The target is an HK97 gp10 family phage protein from Gammaproteobacteria, possibly a single domain of it, with the sequence: MMDIEGYIKALEKARNALDQAADKILDEATKLRSEYWSSATSEDEKARYSFNVVKQESTIRIRWARMTPFRKAGGDIYRVVPKYLTINKGETYPVSKFKDAGPRELSLIVMYEAQLTTLRAELKKNRSIRQLISRRITENKKLL

The starting design is a 77-residue minibinder: MSWREFFRRILRRFRELLSSIPGPSRKELERWRRALREAAYFFRKYLRRRGIELSEEEFEEIKREAEEIIEEYERRQ

Predicted complex (target, then binder):
Amino acid sequence: MMDIEGYIKALEKARNALDQAADKILDEATKLRSEYWSSATSEDEKARYSFNVVKQESTIRIRWARMTPFRKAGGDIYRVVPKYLTINKGETYPVSKFKDAGPRELSLIVMYEAQLTTLRAELKKNRSIRQLISRRITENKKLL
Amino acid sequence: MSWREFFRRILRRFRELLSSIPGPSRKELERWRRALREAAYFFRKYLRRRGIELSEEEFEEIKREAEEIIEEYERRQ
Repeated sequence: MMDIEGYIKALEKARNALDQAADKILDEATKLRSEYWSSATSEDEKARYSFNVVKQESTIRIRWARMTPFRKAGGDIYRVVPKYLTINKGETYPVSKFKDAGPRELSLIVMYEAQLTTLRAELKKNRSIRQLISRRITENKKLL
Repeated sequence: MSWREFFRRILRRFRELLSSIPGPSRKELERWRRALREAAYFFRKYLRRRGIELSEEEFEEIKREAEEIIEEYERRQ
């Protein structure tokens, strides 16, 4: 006696709320990136690493990169190009990936990476829940 | 989550990393020592941006906790 169409619409609403929650995580990661970079470059010290937050086809990725200057002929820096670091397993970058980071930059990396690990774990949970809801929507549509 | 629980997570990361290094060089150990000493100052600034002001007693507490990680590791050498 359940209203199948109403149930599907409720599930779709829940899926949209998960997408909005993922966007809140994106917003937080973006704020953290600005704070990290401001702190890492606030004195005459070279900041060698940053993390970037990218949303591509509803997938949100938070990745550390070594910031490499790209030079034009003549030696002037034209732009800075990220060379992304890899994670061998899990959702946390090991500190050994940050070669050449000075003590000050390393402290910032550890502090921000602790929080980014939490955000990556929440994004993974968000995707898992979203997949379950999508399966329920598909199965209930078969009853129409 | 309290700011104390969050700071303990940061210190756990440092403790785990130090534990994973068999026989670090003197230069590498000094790099870690400096990083842990800096952690308390960066954490205070991080909280301040979020409207949380640590008392001087609270700040001394987290500095002591960070130093204990170094002392604990050195005792095992």

The site centers on the target helix running from Pro103 to Thr118, flanked on one side by target residues Tyr93, Val95 and Ala101 and on the other by target Glu35 and Ser39. Two binder helices lie against it, the first presenting residues from Phe6 to Leu17 and the second residues from Arg31 to Arg50. Residues numbered above 77 always belong to the target, and lower-numbered target residues are identified as such.

All structures and binding changes here are computed predictions, with none measured in the laboratory. Each variant carries one or more substitutions in the binder and is compared with the parent sequence, the best design up to that point.

## Variant 1

Leu17Ala/Arg50Leu is expected to be a weaker binder than the starting design, which remains the parent sequence. In the first helix, Ala17 still touches Val95, as leucine does. In the second, Arg50 forms a salt bridge with target Glu35, whereas the uncharged leucine finds no lasting partner. The lost ion pair is a plausible cause, although the two substitutions are not tested separately.

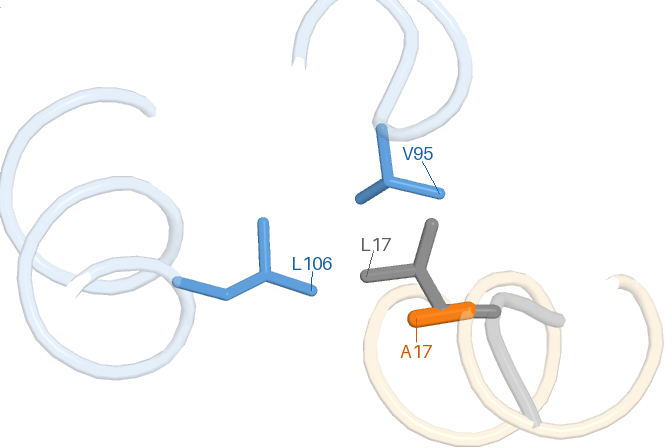
Leu17Ala near Val95 and Leu106, with the old binder laid onto the new pose; the old side chain is gray, the new one orange and target residues blue. Dashes in these pictures mark polar contacts in a single prediction; the text follows the consensus of the predictions, so the two can differ.

## Variant 2

Phe42Asn is expected to enhance affinity greatly, and it becomes the parent sequence. In the second helix, Phe42 rests against Arg104, Ser107, Leu108 and Met111. The smaller asparagine keeps the Leu108 contact and hydrogen bonds to Ser107, while binder Arg31 gains a bond to the backbone of Lys99. A compact amide probably suits the neighborhood of the serine hydroxyl better than a bulky ring, even though it touches less of the target.

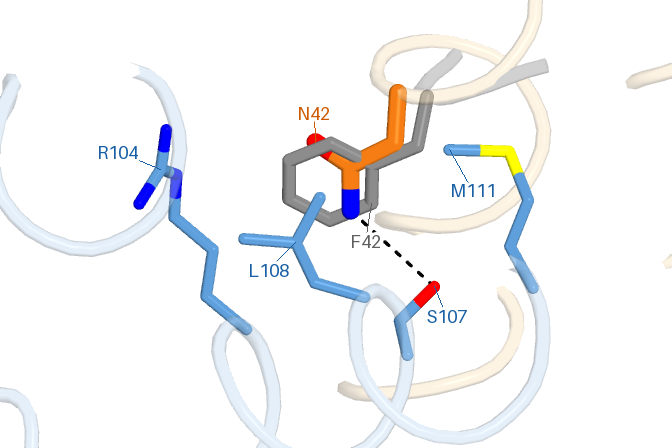
Phe42Asn with target residues Arg104, Ser107, Leu108 and Met111.

## Variant 3

Arg31Phe/Ala39Val ranks about level with the parent sequence and is not retained. Arg31 hydrogen bonds to the backbone of Phe98, Lys99 and Ala101, whereas phenylalanine lies against Gly102, Pro103 and Leu106. Further along the second helix, Val39 only grazes Ser107, without the backbone hydrogen bond that Ala39 makes there. New nonpolar packing may roughly offset the lost polar contacts.

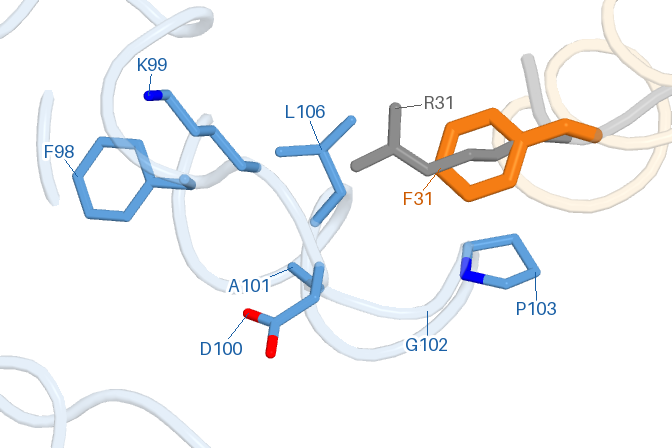
Arg31Phe beside the target segment from Phe98 to Pro103, and Leu106.

## Variant 4

With Phe43Ser/Tyr46Leu, predicted binding is much weaker. Both original rings, in the second helix, cover Met111, and Tyr46 also contacts and hydrogen bonds to Gln115. Serine hardly reaches Met111. Leucine touches Met111 and Tyr112 but has no polar group to offer Gln115. Poorer burial of the methionine and loss of the hydrogen bond may both contribute.

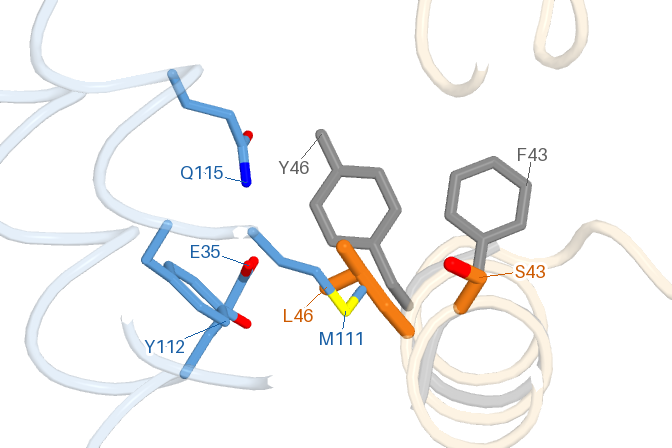
Tyr46Leu and Phe43Ser with target residues Glu35, Met111, Tyr112 and Gln115.

## Variant 5

Ala35Lys/Asn42Ser scores far below the parent sequence. The complex cannot be modelled with confidence, so the new side chains have no reliable contacts to interpret. In the parent sequence, Ala35 sits against Pro103 and Leu106 and hydrogen bonds to Ser107 through its backbone, while Asn42 also bonds to Ser107. A long, charged lysine may not fit this close approach, and serine may be too short to replace asparagine.

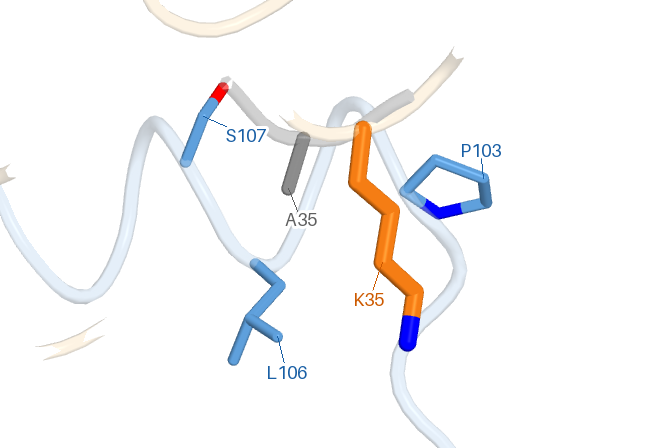
Ala35Lys with target residues Pro103, Leu106 and Ser107.

## Variant 6

Arg13Met/Glu38Tyr is expected to be a stronger binder, and both substitutions are carried forward. Arg13 in the first helix only brushes Thr92, Tyr93 and Val110, whereas methionine settles against Val110, Glu113 and Ala114. Tyr38 in the second helix keeps the glutamate's contact with Arg104 and adds Pro103. Binder Arg9 also comes to rest on Ala114. Both new side chains plausibly cover more nonpolar surface, but their shares of the gain are unknown.

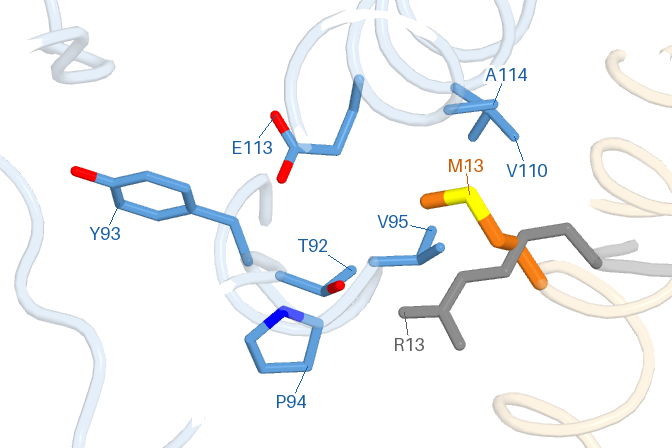
Arg13Met with target residues including Thr92, Tyr93, Val110, Glu113 and Ala114.

## Variant 7

Phe14Asp/Arg49Lys ranks worse than the new parent sequence. Phe14 in the first helix packs against Val110, which the short, charged aspartate scarcely reaches. Arg49 in the second helix hydrogen bonds to target Ser39 and Tyr112, but lysine keeps only the serine bond. Although lysine preserves the charge, its single amino group is probably less able than a broad guanidinium to bridge both partners.

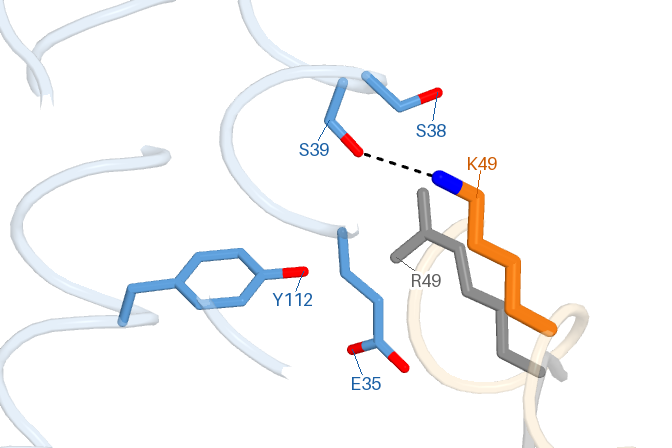
Arg49Lys with target residues Glu35, Ser38, Ser39 and Tyr112.

## Variant 8

Ile10Val/Ala39Pro is expected to reduce affinity sharply. The binder adopts a different pose, in which neither new residue holds a contact with the target. Lost are the packing of Ile10 on Met111 and the backbone hydrogen bond from Ala39 to Ser107. Proline lacks an amide hydrogen and tends to distort helices, making it the likelier cause, though the shorter valine may contribute.

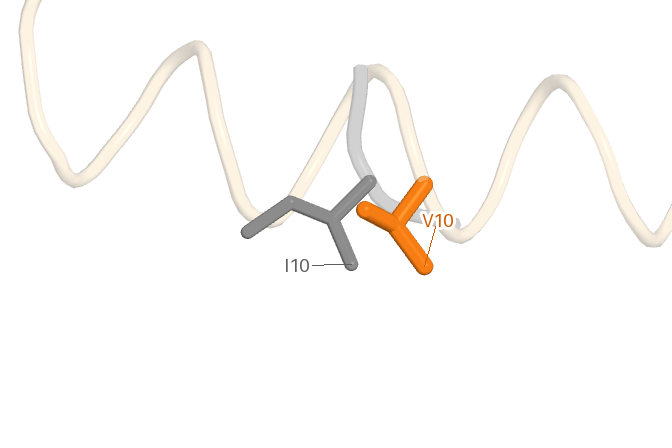
Ile10Val, with the old binder laid onto the new pose and no target residue near enough to draw.

## Variant 9

Predicted binding is much weaker for Phe6Val/Phe14Arg, which alters two positions in the first helix. Phe6 lies on Ala114 and Gln115, but valine makes no persistent contact. Arg14 still touches Val110 and adds hydrogen bonds to Ser107, including its backbone, while binder Met13 loses hold of Val110. The new bonds apparently fail to compensate for the lost nonpolar packing.

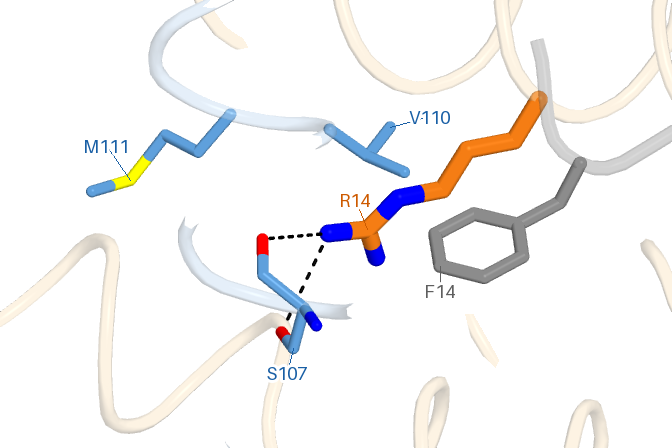
Phe14Arg with target residues Ser107, Val110 and Met111.

## Variant 10

Phe43Trp/Tyr46His scores about the same as the parent sequence, which is kept. Tryptophan covers Met111 as phenylalanine does. Histidine preserves the tyrosine's contact with Met111 and its hydrogen bond to Gln115, and also packs against Tyr112 and Gln115. In contrast to variant 4, both positions stay aromatic and position 46 can still hydrogen bond, which probably explains the tolerance.

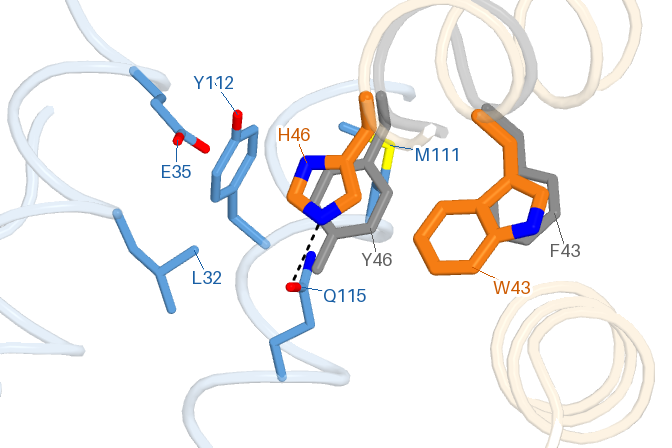
Tyr46His and Phe43Trp with target residues Leu32, Glu35, Met111, Tyr112 and Gln115.

## Variant 11

Ser20Glu leaves predicted binding essentially unchanged and is not adopted. Ser20, in the first helix, has no regular partner on the target. Glutamate reaches Pro94 and hydrogen bonds to the backbone of Val95 and Ser96. These contacts bring no evident benefit, perhaps because polar bonds at an exposed edge merely replace bonds to water.

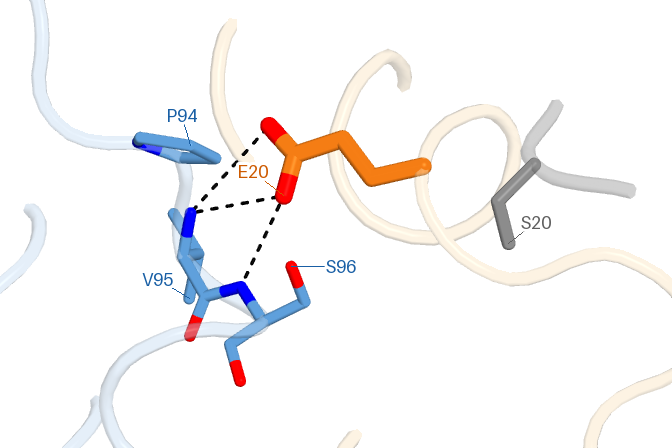
Ser20Glu with target residues Pro94, Val95 and Ser96.

## Variant 12

Tyr38Val/Tyr46Glu ranks far worse than the parent sequence. Val38 keeps Pro103 but gives up Arg104. Glu46 touches Leu108 and Met111 and hydrogen bonds to target Ser39 and Tyr112 in place of Gln115. Binder Ala39 and Asn42 both lose their hydrogen bonds to Ser107. Removing the two rings thus seems to unsettle the second helix, and placing a charge against nonpolar residues may add to the cost.

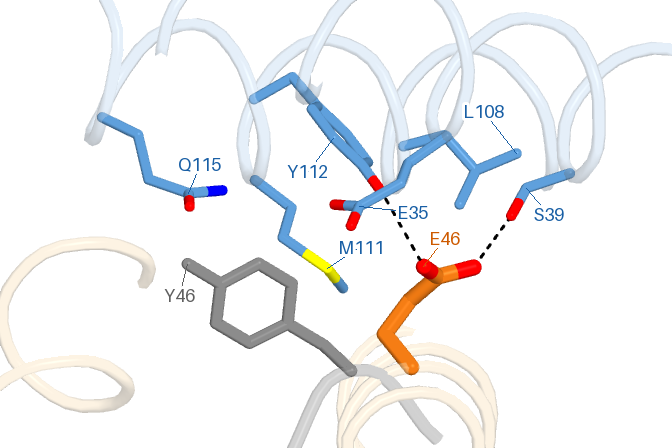
Tyr46Glu with target residues Glu35, Ser39, Leu108, Met111, Tyr112 and Gln115.

## Variant 13

Ser25Thr has no appreciable effect on predicted affinity, and the parent sequence stands. The position lies in the loop between the binder's first two helices, where neither serine nor threonine engages the target. An extra methyl group away from the interface has little opportunity to matter.

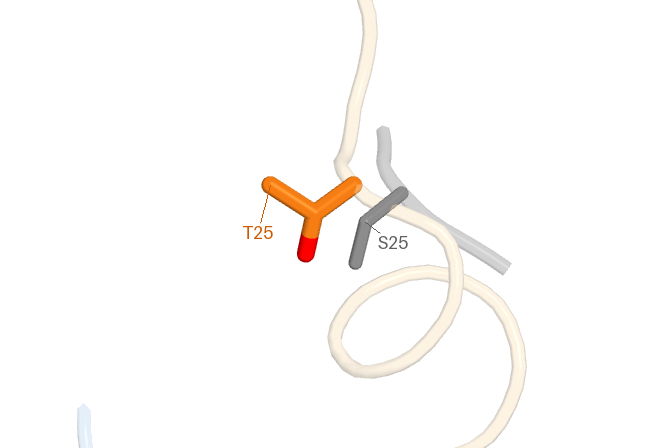
Ser25Thr, with no target residue near enough to draw.

## Variant 14

Arg31Met/Arg50Asn is expected to be a much weaker binder. Met31 trades the arginine's hydrogen bonds to the backbone of Phe98 and Ala101 for a contact with Pro103. Asn50 loses the salt bridge to target Glu35 and only grazes target Lys31. Between them, binder Ala35, Ala39 and Phe43 also lose contacts, suggesting that the second helix loosens when the contacts at both ends are altered.

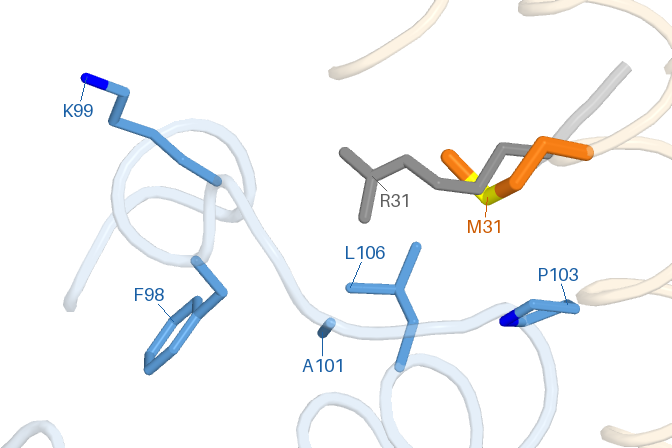
Arg31Met with target residues Phe98, Lys99, Ala101, Pro103 and Leu106.

## Variant 15

Leu17Ala/Arg31Phe scores above the parent sequence and replaces it. Ala17 keeps Val95 while giving up Ser96. Phe31 again exchanges hydrogen bonds to the target backbone for packing on Gly102, Pro103 and Leu106, a surface suited to a flat, nonpolar ring. Binder Trp32 now contacts Leu106 in place of Ala35.

Both substitutions appear earlier without a predicted gain, in variants 1 and 3. Their partners there, Arg50Leu and Ala39Val, may have masked a benefit, or the effect may depend on this pairing or on the changed parent sequence.

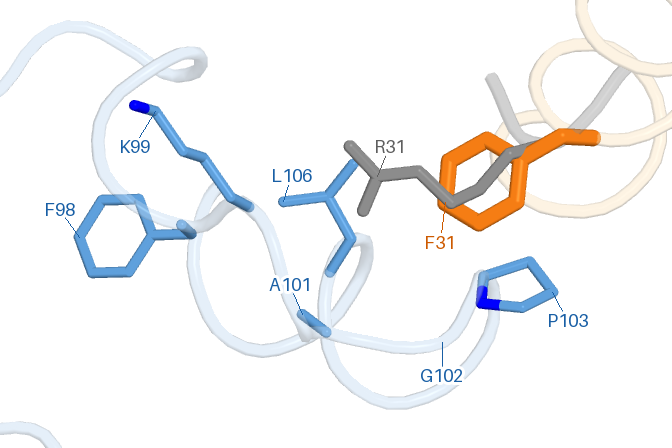
Arg31Phe with target residues Phe98, Lys99, Ala101, Gly102, Pro103 and Leu106.

## Variant 16

Ile10Phe/Tyr46Val is expected to reduce affinity. Phe10 extends the isoleucine's contact with Met111 to Ser107 and Val110. Val46 touches Met111 and Tyr112 but loses Gln115, to which binder Arg50 now hydrogen bonds, and binder Arg49 loses its bond to Tyr112. The result fits a preference for a hydrogen-bonding ring at position 46, although a penalty from the larger Phe10 cannot be excluded.

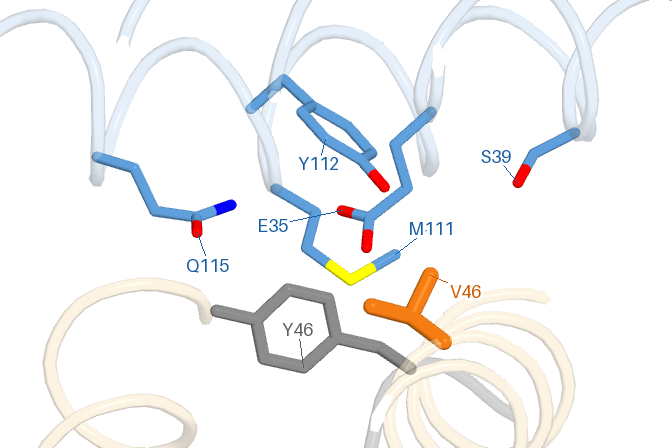
Tyr46Val with target residues Glu35, Ser39, Met111, Tyr112 and Gln115.

## Variant 17

Ile10Arg/Met13Ala ranks far worse than the parent sequence. Arg10 keeps the contact with Met111 and adds Ala114, but brings a charge to a nonpolar patch. Ala13 only skims Val95 and Val110, giving up the methionine's packing on Val110, Glu113 and Ala114. Binder Arg9 also loses Ala114 and its hydrogen bond to Thr118. Together, the changes probably erode the first helix's hydrophobic fit.

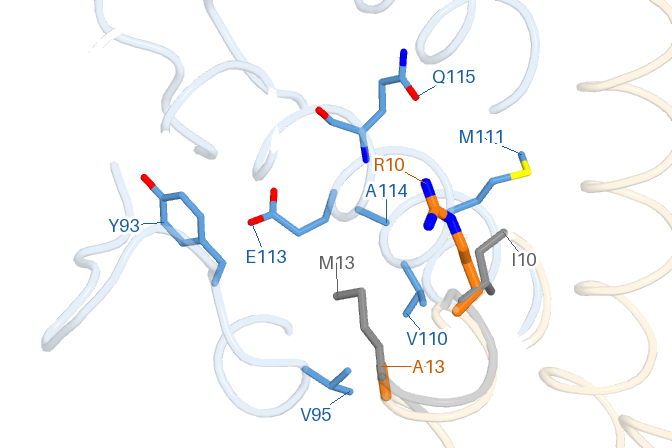
Met13Ala and Ile10Arg with target residues including Val110, Met111, Glu113 and Ala114.

## The resulting design

The best design overall is variant 15, with the sequence: MSWREFFRRILRMFREALSSIPGPSRKELEFWRRALRYAAYNFRKYLRRRGIELSEEEFEEIKREAEEIIEEYERRQ

It carries Arg13Met/Leu17Ala/Arg31Phe/Glu38Tyr/Phe42Asn. Its interface is modelled with confidence, and its predicted binding is far stronger than that of the starting design.

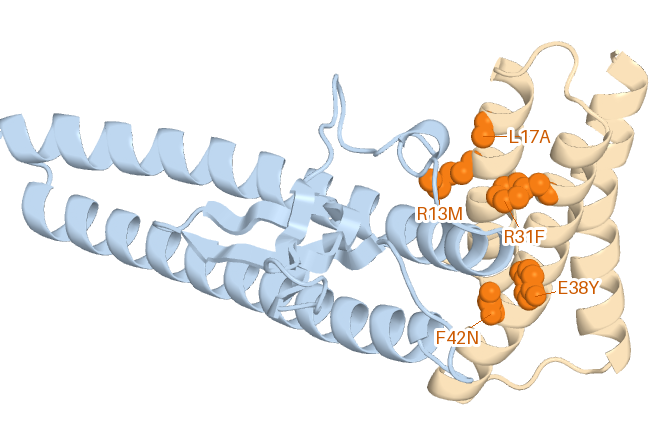
The final complex, with the target pale blue, the binder pale orange and side chains that differ from the start shown as orange spheres.

The predictions favor a binder that covers the target's Val110, Met111 and Ala114 with sizeable nonpolar side chains, supplied here by Ile10, Met13, Phe14 and an aromatic residue at 43, with Phe6 alongside on Gln115. Near Pro103, they favor rings at binder positions 31 and 38 and a small residue at 35, while alanine suffices at 17 against Val95.

The favored polar contacts are specific. Asn42 opposite Ser107 is the only predicted gain traced to a single substitution. Position 46 appears to need a ring that can hydrogen bond to Gln115, either tyrosine or histidine. Arginine is preferred at 49, bridging target Ser39 and Tyr112, and at 50, pairing with target Glu35.

Most of these preferences are inferred from paired substitutions. With that limit, the predictions argue against charged residues at binder positions 10, 14 and 35, proline at 39, smaller side chains at 6, 13, 38 and 43, and loss of the ring at 46 or the salt bridge at 50. Extra polar contacts at the rim, as at position 20, offer no predicted advantage.